Tuning a minibinder against a CHAP domain-containing protein

The target is a CHAP domain-containing protein from Gammaproteobacteria.

Target sequence: MTLDEILAIPYQPNGRSQSGADCYGIVRMARVYLFNKPWMPVHGGVEGSDKRALTDAVRAEAPNYREVRPQPGAIACAFRGSLCTHIAIVVDVDGKRMILETDEPGRGGHGPRLVNLRYFEQRFLKVVYYDD

Starting binder sequence: NILESVEMWRKKKKPLHIEYEDYDDAWLVFYYANLEDDDPNDPGYPFYLAMFKTKEEAEAFAKSIQ

Folding the sequences together gives this model.
Amino acid sequence: MTLDEILAIPYQPNGRSQSGADCYGIVRMARVYLFNKPWMPVHGGVEGSDKRALTDAVRAEAPNYREVRPQPGAIACAFRGSLCTHIAIVVDVDGKRMILETDEPGRGGHGPRLVNLRYFEQRFLKVVYYDD
Amino acid sequence: NILESVEMWRKKKKPLHIEYEDYDDAWLVFYYANLEDDDPNDPGYPFYLAMFKTKEEAEAFAKSIQ
Repeated sequence: MTLDEILAIPYQPNGRSQSGADCYGIVRMARVYLFNKPWMPVHGGVEGSDKRALTDAVRAEAPNYREVRPQPGAIACAFRGSLCTHIAIVVDVDGKRMILETDEPGRGGHGPRLVNLRYFEQRFLKVVYYDD
Repeated sequence: NILESVEMWRKKKKPLHIEYEDYDDAWLVFYYANLEDDDPNDPGYPFYLAMFKTKEEAEAFAKSIQ
């Protein structure tokens, strides 16, 4: 699965496949197909819209990772105080370091997209990067 | 950083919002903006500037950057 194929995946709450994915699903697939990393847990009960559940999942998984600088393949965890509100993944595209993310279409959301790293960070009070 | 975020907010010329976040028992200061083009029917994403323990601190911050 290529980056272009991942960018074509429609947003789907709790989605974990090429037919539909949420923010966690996109990161999970990108780590395997773009970065040759092990599969992350499915976390089937964690929806991106349930920020408390997302935060609990991030806290449960964080000991398996190390905090890093925003390098290709690193998982970007975005926080509003202690609450994790979004996750995404760092990719390099044409020599530029970008964020691959997905969000529900509608209020500013556009499904899967690439955004500038600095602009992504300015949306949130804190972004922490993890890799293994 | 906060200085860069405030400068971006000033360029966007968007109203500030103050909202209570019960998870952290704190007050958020933020604005809505679109990533590319403004759409009067779509306010866009929230962009968070700061978080404070009290509403009064959040209001003072918002006033200080007007």

Every structure and ranking here comes from prediction, and no affinity has been measured.

What does Leu49Tyr do to the binder? Leu49, on the third strand, only grazes target Leu125. The variant ranks far lower than the starting design, which remains the parent, the design each new variant is built on and compared with. No reliable bound pose is predicted. So slight a contact does not explain the drop, though tyrosine may be too bulky here.

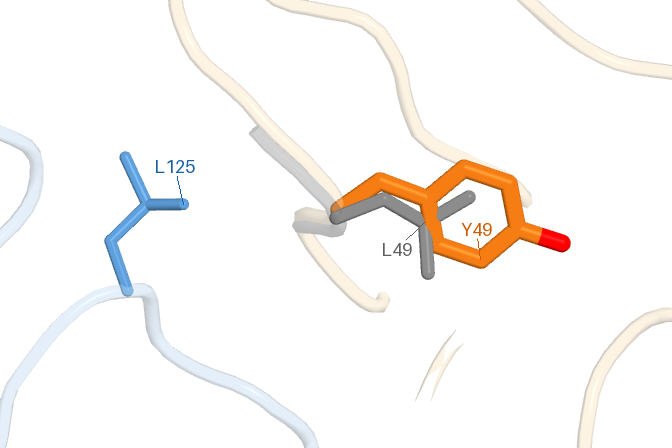
Leu49Tyr beside target Leu125, with the old side chain in gray, the new one in orange and the target in blue. Each close-up shows one of several predicted models, with close polar atoms joined by dashes; the text goes by what most predictions agree on, which may be fewer bonds.

How about Glu4Asp, Tyr48Leu, Leu49Ile and Met51Asn together? Glu4, in the first helix, forms a salt bridge with target Arg118. On the third strand, Tyr48 hydrogen-bonds to target Arg80, rests against it and target Leu125, and pairs backbones with target Arg123. Leu49 grazes target Leu125, and Met51 touches target Gly81. This combination ranks far lower, with no convincing pose. Losing the well-connected Tyr48 side chain is a plausible cause, but its effect is not isolated.

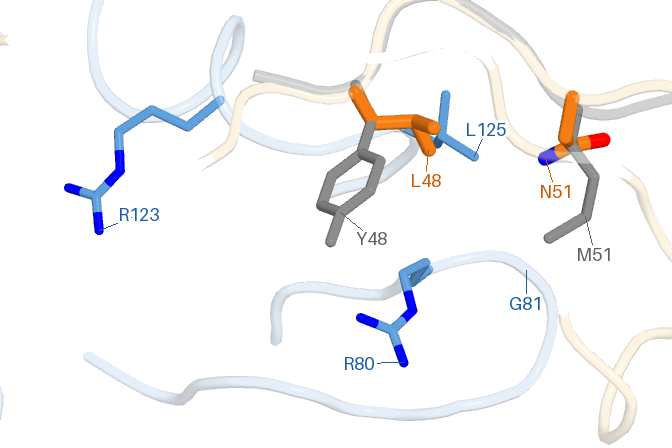
Tyr48Leu and Met51Asn laid onto the parent's pose, near target Arg80, Gly81, Arg123 and Leu125.

Does Leu35Ile make a difference? Leu35 sits in a binder loop against target Arg113, Val115 and Tyr119. The ranking is about the same, so the parent stays. Ile35 loses target Val115 but keeps the other contacts and adds a backbone hydrogen bond to target Tyr119, while binder Phe47 picks up target Gln122. The site seems to accept either hydrophobic shape.

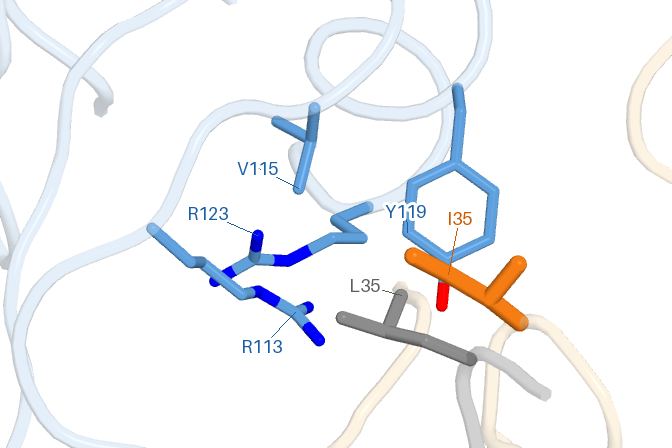
Leu35Ile with target Arg113, Val115, Tyr119 and Arg123.

What if Leu35Phe puts a ring against that same patch? This variant ranks roughly level with the parent and is not kept. Phe35 retains leucine's contacts, reaches target Arg123 and makes a backbone hydrogen bond to target Tyr119. There appears to be room for a larger side chain, but little reward for filling it.

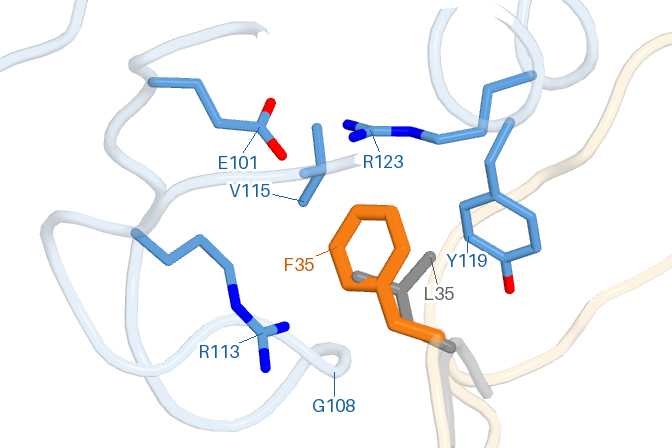
Leu35Phe among target residues including Arg113, Val115, Tyr119 and Arg123.

What comes of combining Asp22Trp, Leu35Glu, Asp42Thr and Phe47Asp? In the binder's loops, Asp22 forms a salt bridge with target Arg52, Leu35 covers the patch just described, and Asp42 touches target Arg107 and hydrogen-bonds to the backbone of target Gly108. Phe47, on the third strand, lies against target Tyr119 and Arg123. The result ranks far lower and cannot be placed reliably on the target. Removing a salt bridge and putting charges at hydrophobic contacts could both contribute.

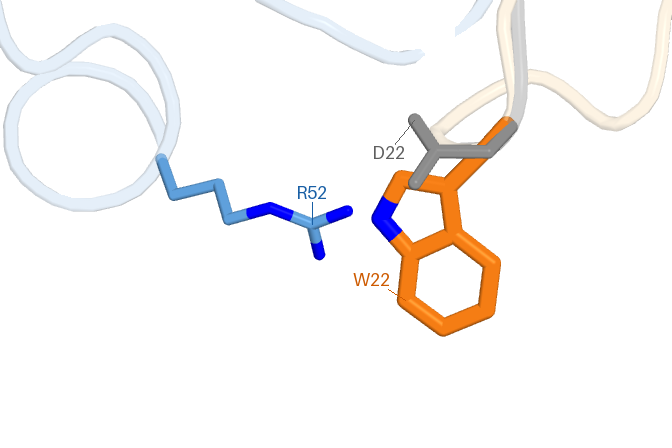
Asp22Trp laid onto the parent's pose, beside target Arg52.

How does Tyr23Asp fare? Loop residue Tyr23 rests against target Arg52, Ser82 and Leu83 and hydrogen-bonds to target Arg59. The variant ranks lower. Asp23 touches only target Leu83, and binder Asp22 loses its salt bridge to target Arg52. Binder Asp24 gains a salt bridge to target Arg80 but gives up contacts with target Gly81 and the Ser82 backbone. The ring probably positions this loop in a way that a short acid cannot, even with arginines nearby.

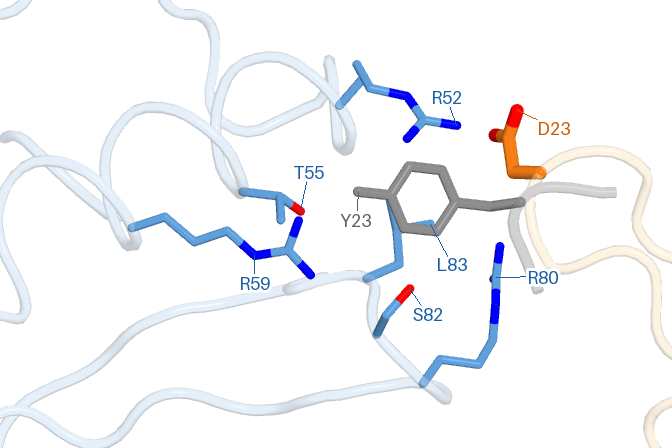
Tyr23Asp with target Arg52, Thr55, Arg59, Arg80, Ser82 and Leu83.

What happens when Glu21Asp shortens an acid on the first strand? Glu21 forms a salt bridge with target Arg80. This variant ranks higher and becomes the parent. Asp21 keeps the bridge, while binder Tyr45 leaves target Arg123 and gains target Asp103 and Arg107. A shorter side chain has less freedom to lose on pairing, which may help, though the contacts do not settle the reason.

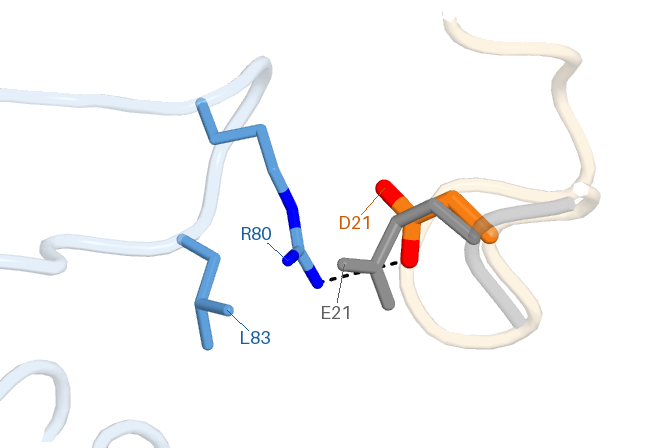
Glu21Asp beside target Arg80 and Leu83.

What does Leu35Glu do on its own? In the new parent, Leu35 touches target Arg113 and Arg123, and its backbone hydrogen-bonds to target Tyr119. The substitution ranks lower. Glu35 makes no lasting contact with the target, and binder Tyr45 trades target Asp103 for Arg123. Since isoleucine and phenylalanine are tolerated, this position probably needs a nonpolar surface, which the long carbon stems of arginines can lie against.

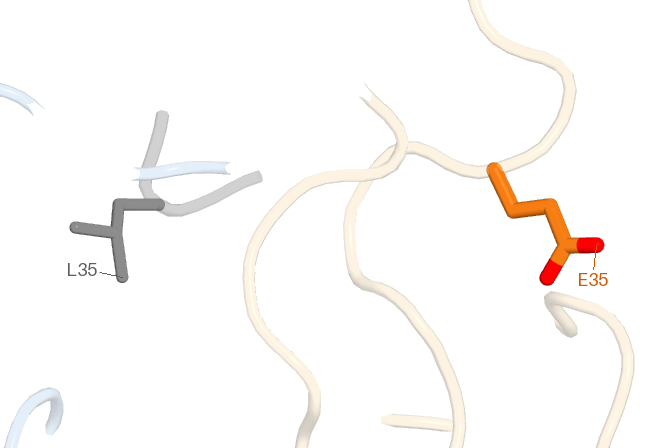
Leu35Glu with the parent laid onto the variant's pose, and no target residue near enough to draw.

Where do Met8Gln, Tyr23Glu, Tyr45Phe and Phe47His take the design? Met8, in the first helix, contacts target Tyr119 and Gln122, and Tyr23 contacts target Arg52, Ser82 and Leu83. On the third strand, Tyr45 meets target Asp103 and Arg107, and Phe47 meets target Tyr119 and Arg123. The variant ranks far lower, without a dependable pose. Making positions 8, 23 and 47 more polar may erode packing across the interface, although no single substitution can be blamed.

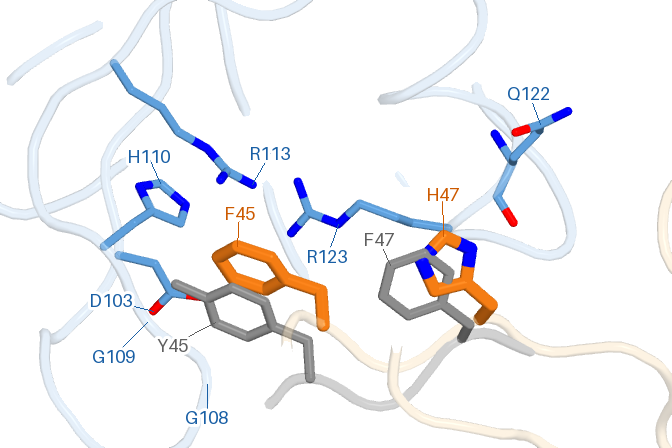
Tyr45Phe and Phe47His near target residues including Asp103, His110, Arg113, Gln122 and Arg123.

What about Leu28Phe, Tyr32Trp, Leu35Ile and Gly44Glu? On the second strand, Leu28 touches target Arg80, while Tyr32 has no consistent partner on the target. Leu35 lies against target Arg113 and Arg123, and loop residue Gly44 just brushes target Arg107. The set ranks higher, and all four substitutions join Asp21 in the parent.

Phe28 spreads across target Arg80, Gly81 and Leu125, Trp32 reaches target Arg107, and Ile35 touches target Arg123. Glu44 forms a salt bridge with target Arg107 and a backbone-to-backbone hydrogen bond with target Gly108. Its neighbors adjust: Asp42 swaps its bond to target Gly108 for a salt bridge with target Arg113, Pro43 settles against target Gly109 and His110, and Tyr45 leaves target Asp103 and Arg107. Both the larger rings and the new acid may help, but this variant cannot separate them.

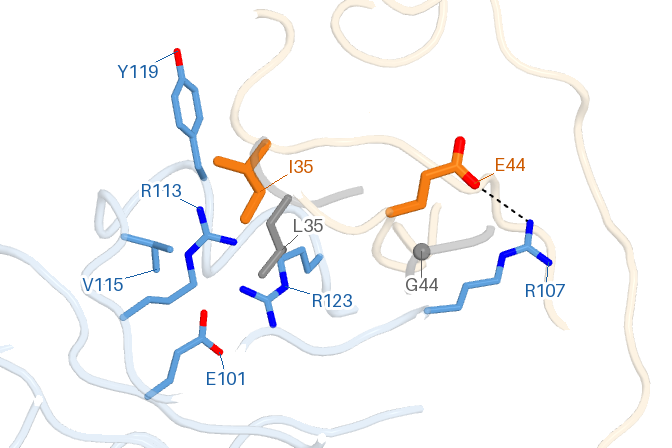
Leu35Ile and Gly44Glu among target residues including Arg107, Arg113, Tyr119 and Arg123.

How does this parent respond to Asp21Gln, Pro46Trp, Phe47Gln and Met51Ile? Asp21 pairs with target Arg80. Along the third strand, Pro46 skims target Gly108 and Arg123, Phe47 contacts target Gln122 and Arg123, and Met51 contacts target Gly81 and Leu125. The variant ranks far lower, and its placement is uncertain. Neutral glutamine cannot preserve the salt bridge, and the strand substitutions may add to the cost.

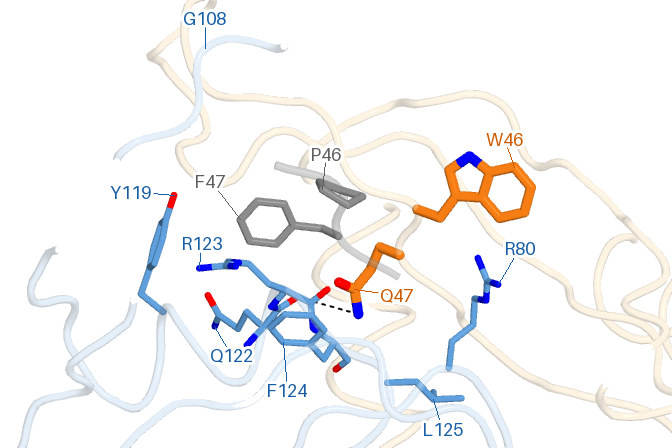
Phe47Gln and Pro46Trp near target residues including Gly108, Tyr119, Gln122 and Arg123.

Does Glu4Asp matter by itself? In this parent, Glu4 makes only glancing contact with target Arg118 and Gln122. The rank hardly moves, and Glu4 stays. Asp4 just grazes target Gln122, suggesting that this helix position now lies at the fringe of the interface.

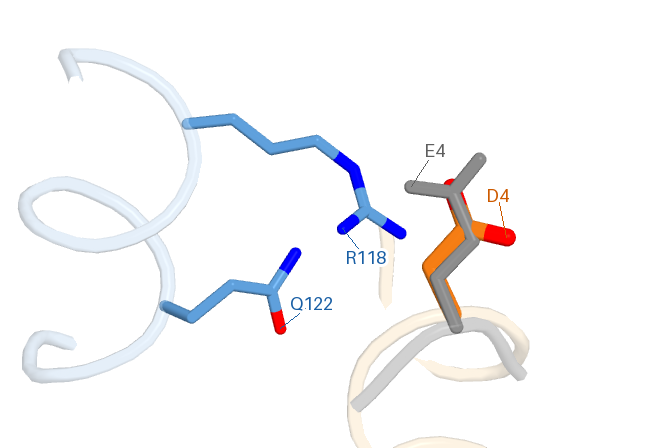
Glu4Asp beside target Arg118 and Gln122.

What follows from Phe28Leu, Pro43Lys, Phe47Leu and Leu49Phe? Phe28 covers target Arg80, Gly81 and Leu125, and Pro43 meets target Gly109 and His110. Phe47 lies against target Gln122 and Arg123, while Leu49 brushes target Leu125. Together they rank far lower. Leu28 keeps only target Arg80, and Leu47 and Phe49 make faint contact. Lys43 forms a salt bridge with target Asp103 and touches target Gly108, but binder Glu44 loses its bonds to target Arg107 and Gly108, and binder Met8 leaves target Tyr119. New contacts apparently fail to offset thinner packing and a rearranged loop.

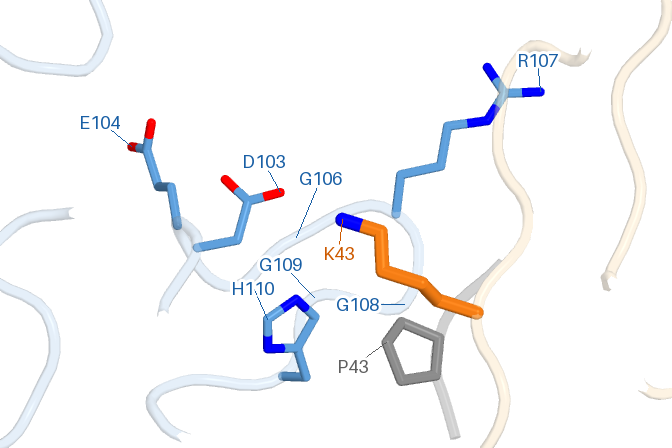
Pro43Lys with target Asp103, Glu104 and the loop from Gly106 to His110.

And Glu4Arg, Phe28Glu, Pro43Met and Phe47Ile? Glu4 skims target Arg118 and Gln122, while Phe28, Pro43 and Phe47 make the contacts just described. This variant ranks far lower, with no trustworthy pose. It again removes both phenylalanine rings and the loop proline, which hints that some of them matter without showing which.

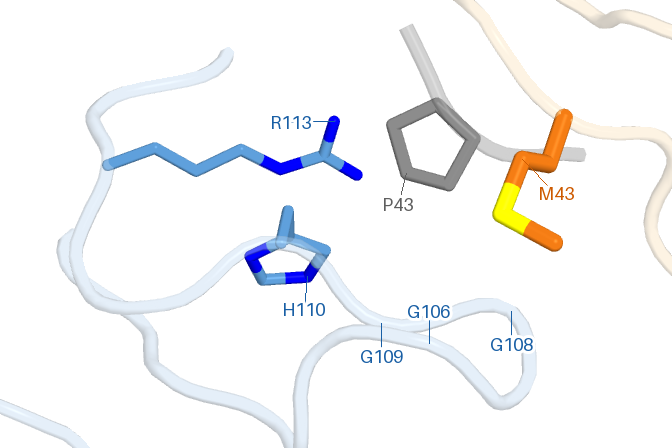
Pro43Met near target Gly106, Gly108, Gly109, His110 and Arg113.

What is the effect of Tyr45Asp? Tyr45 now lies against target Gly108, Gly109 and Arg123, and hydrogen-bonds to target Arg113 and the backbone of target His110. The variant ranks lower. Asp45 forms a salt bridge with target Arg113, hydrogen-bonds to target His110 and Tyr119, and still touches target Arg123. However, binder Asp42 loses its own bridge to target Arg113, and binder Ile35 and Pro43 lose some packing. The new acid may simply take over a neighbor's partner while sacrificing the ring's broad surface.

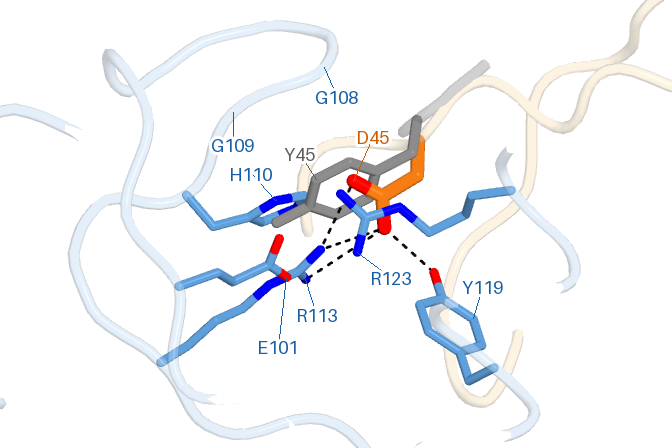
Tyr45Asp among target residues including Gly108, His110, Arg113, Tyr119 and Arg123.

What if Glu44Gly restores the original loop residue? Glu44 holds target Arg107 by a salt bridge and target Gly108 through the backbone. The reversal ranks far lower. Gly44 only brushes those residues, binder Pro43 loses target Gly109 and His110, and binder Asp42 returns from target Arg113 to Gly108. This isolates Glu44 as important in the parent, probably because it supplies a charge and steadies a loop that glycine leaves flexible.

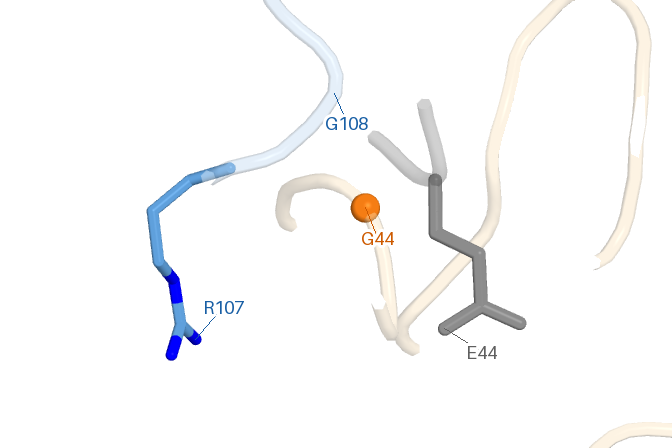
Glu44Gly beside target Arg107 and Gly108.

How does Pro46Trp behave alone? Pro46 has only light contact with target Gly108 and Arg123. The variant ranks far lower and yields no reliable pose, like the earlier combination containing it. Direct contacts do not account for this. Proline may set the local backbone shape, or tryptophan may not fit.

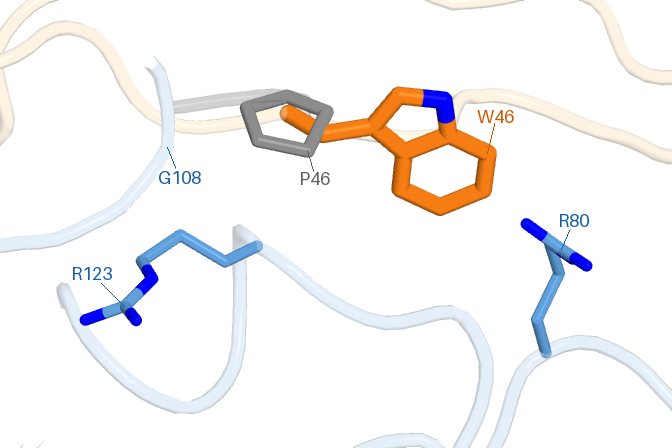
Pro46Trp laid onto the parent's pose, near target Arg80, Gly108 and Arg123.

The best design overall carries Glu21Asp, Leu28Phe, Tyr32Trp, Leu35Ile and Gly44Glu. It ranks far higher than the start, and its interface is predicted with confidence.

Final binder sequence: NILESVEMWRKKKKPLHIEYDDYDDAWFVFYWANIEDDDPNDPEYPFYLAMFKTKEEAEAFAKSIQ

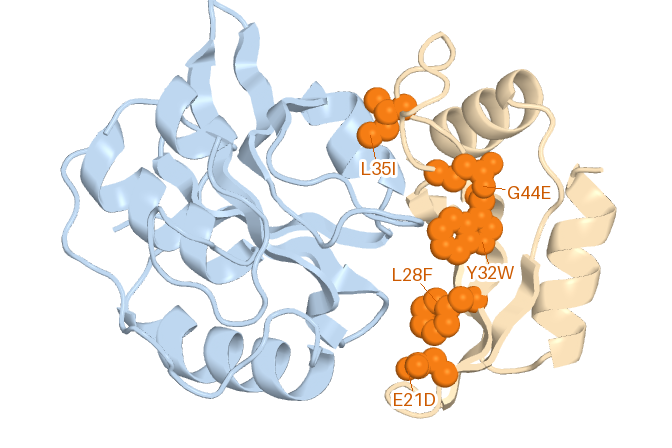
The final complex, with the target in pale blue, the binder in pale orange and side chains that differ from the start as orange spheres.

Against this arginine-rich surface, the predictions favor acids in particular places: binder Asp21 for target Arg80, Asp22 for target Arg52, Asp42 for target Arg113 and Glu44 for target Arg107. Single substitutions support aspartate over glutamate at 21 and, strongly, glutamate over glycine at 44. Binder Asp24 adds hydrogen bonding to target Ser82.

Between those charges, the predictions favor aromatic and nonpolar side chains. Binder positions 23 and 45 prefer tyrosine to aspartate, and position 35 accepts leucine, isoleucine or phenylalanine. Phe28, Tyr48 and Met51 cover the target patch around Arg80, Gly81 and Leu125, Trp32 meets target Arg107, and Met8 and Phe47 lie along the target helix bearing Tyr119, Gln122 and Arg123. The case for these rests on modelled contacts and combined substitutions, so it is less direct.

The predictions argue against adding acids wherever an arginine is near, since doing so at binder positions 23, 35 or 45 lowers the rank. They also favor keeping Pro46 and Leu49 over bulky aromatic replacements, even though both scarcely reach the target.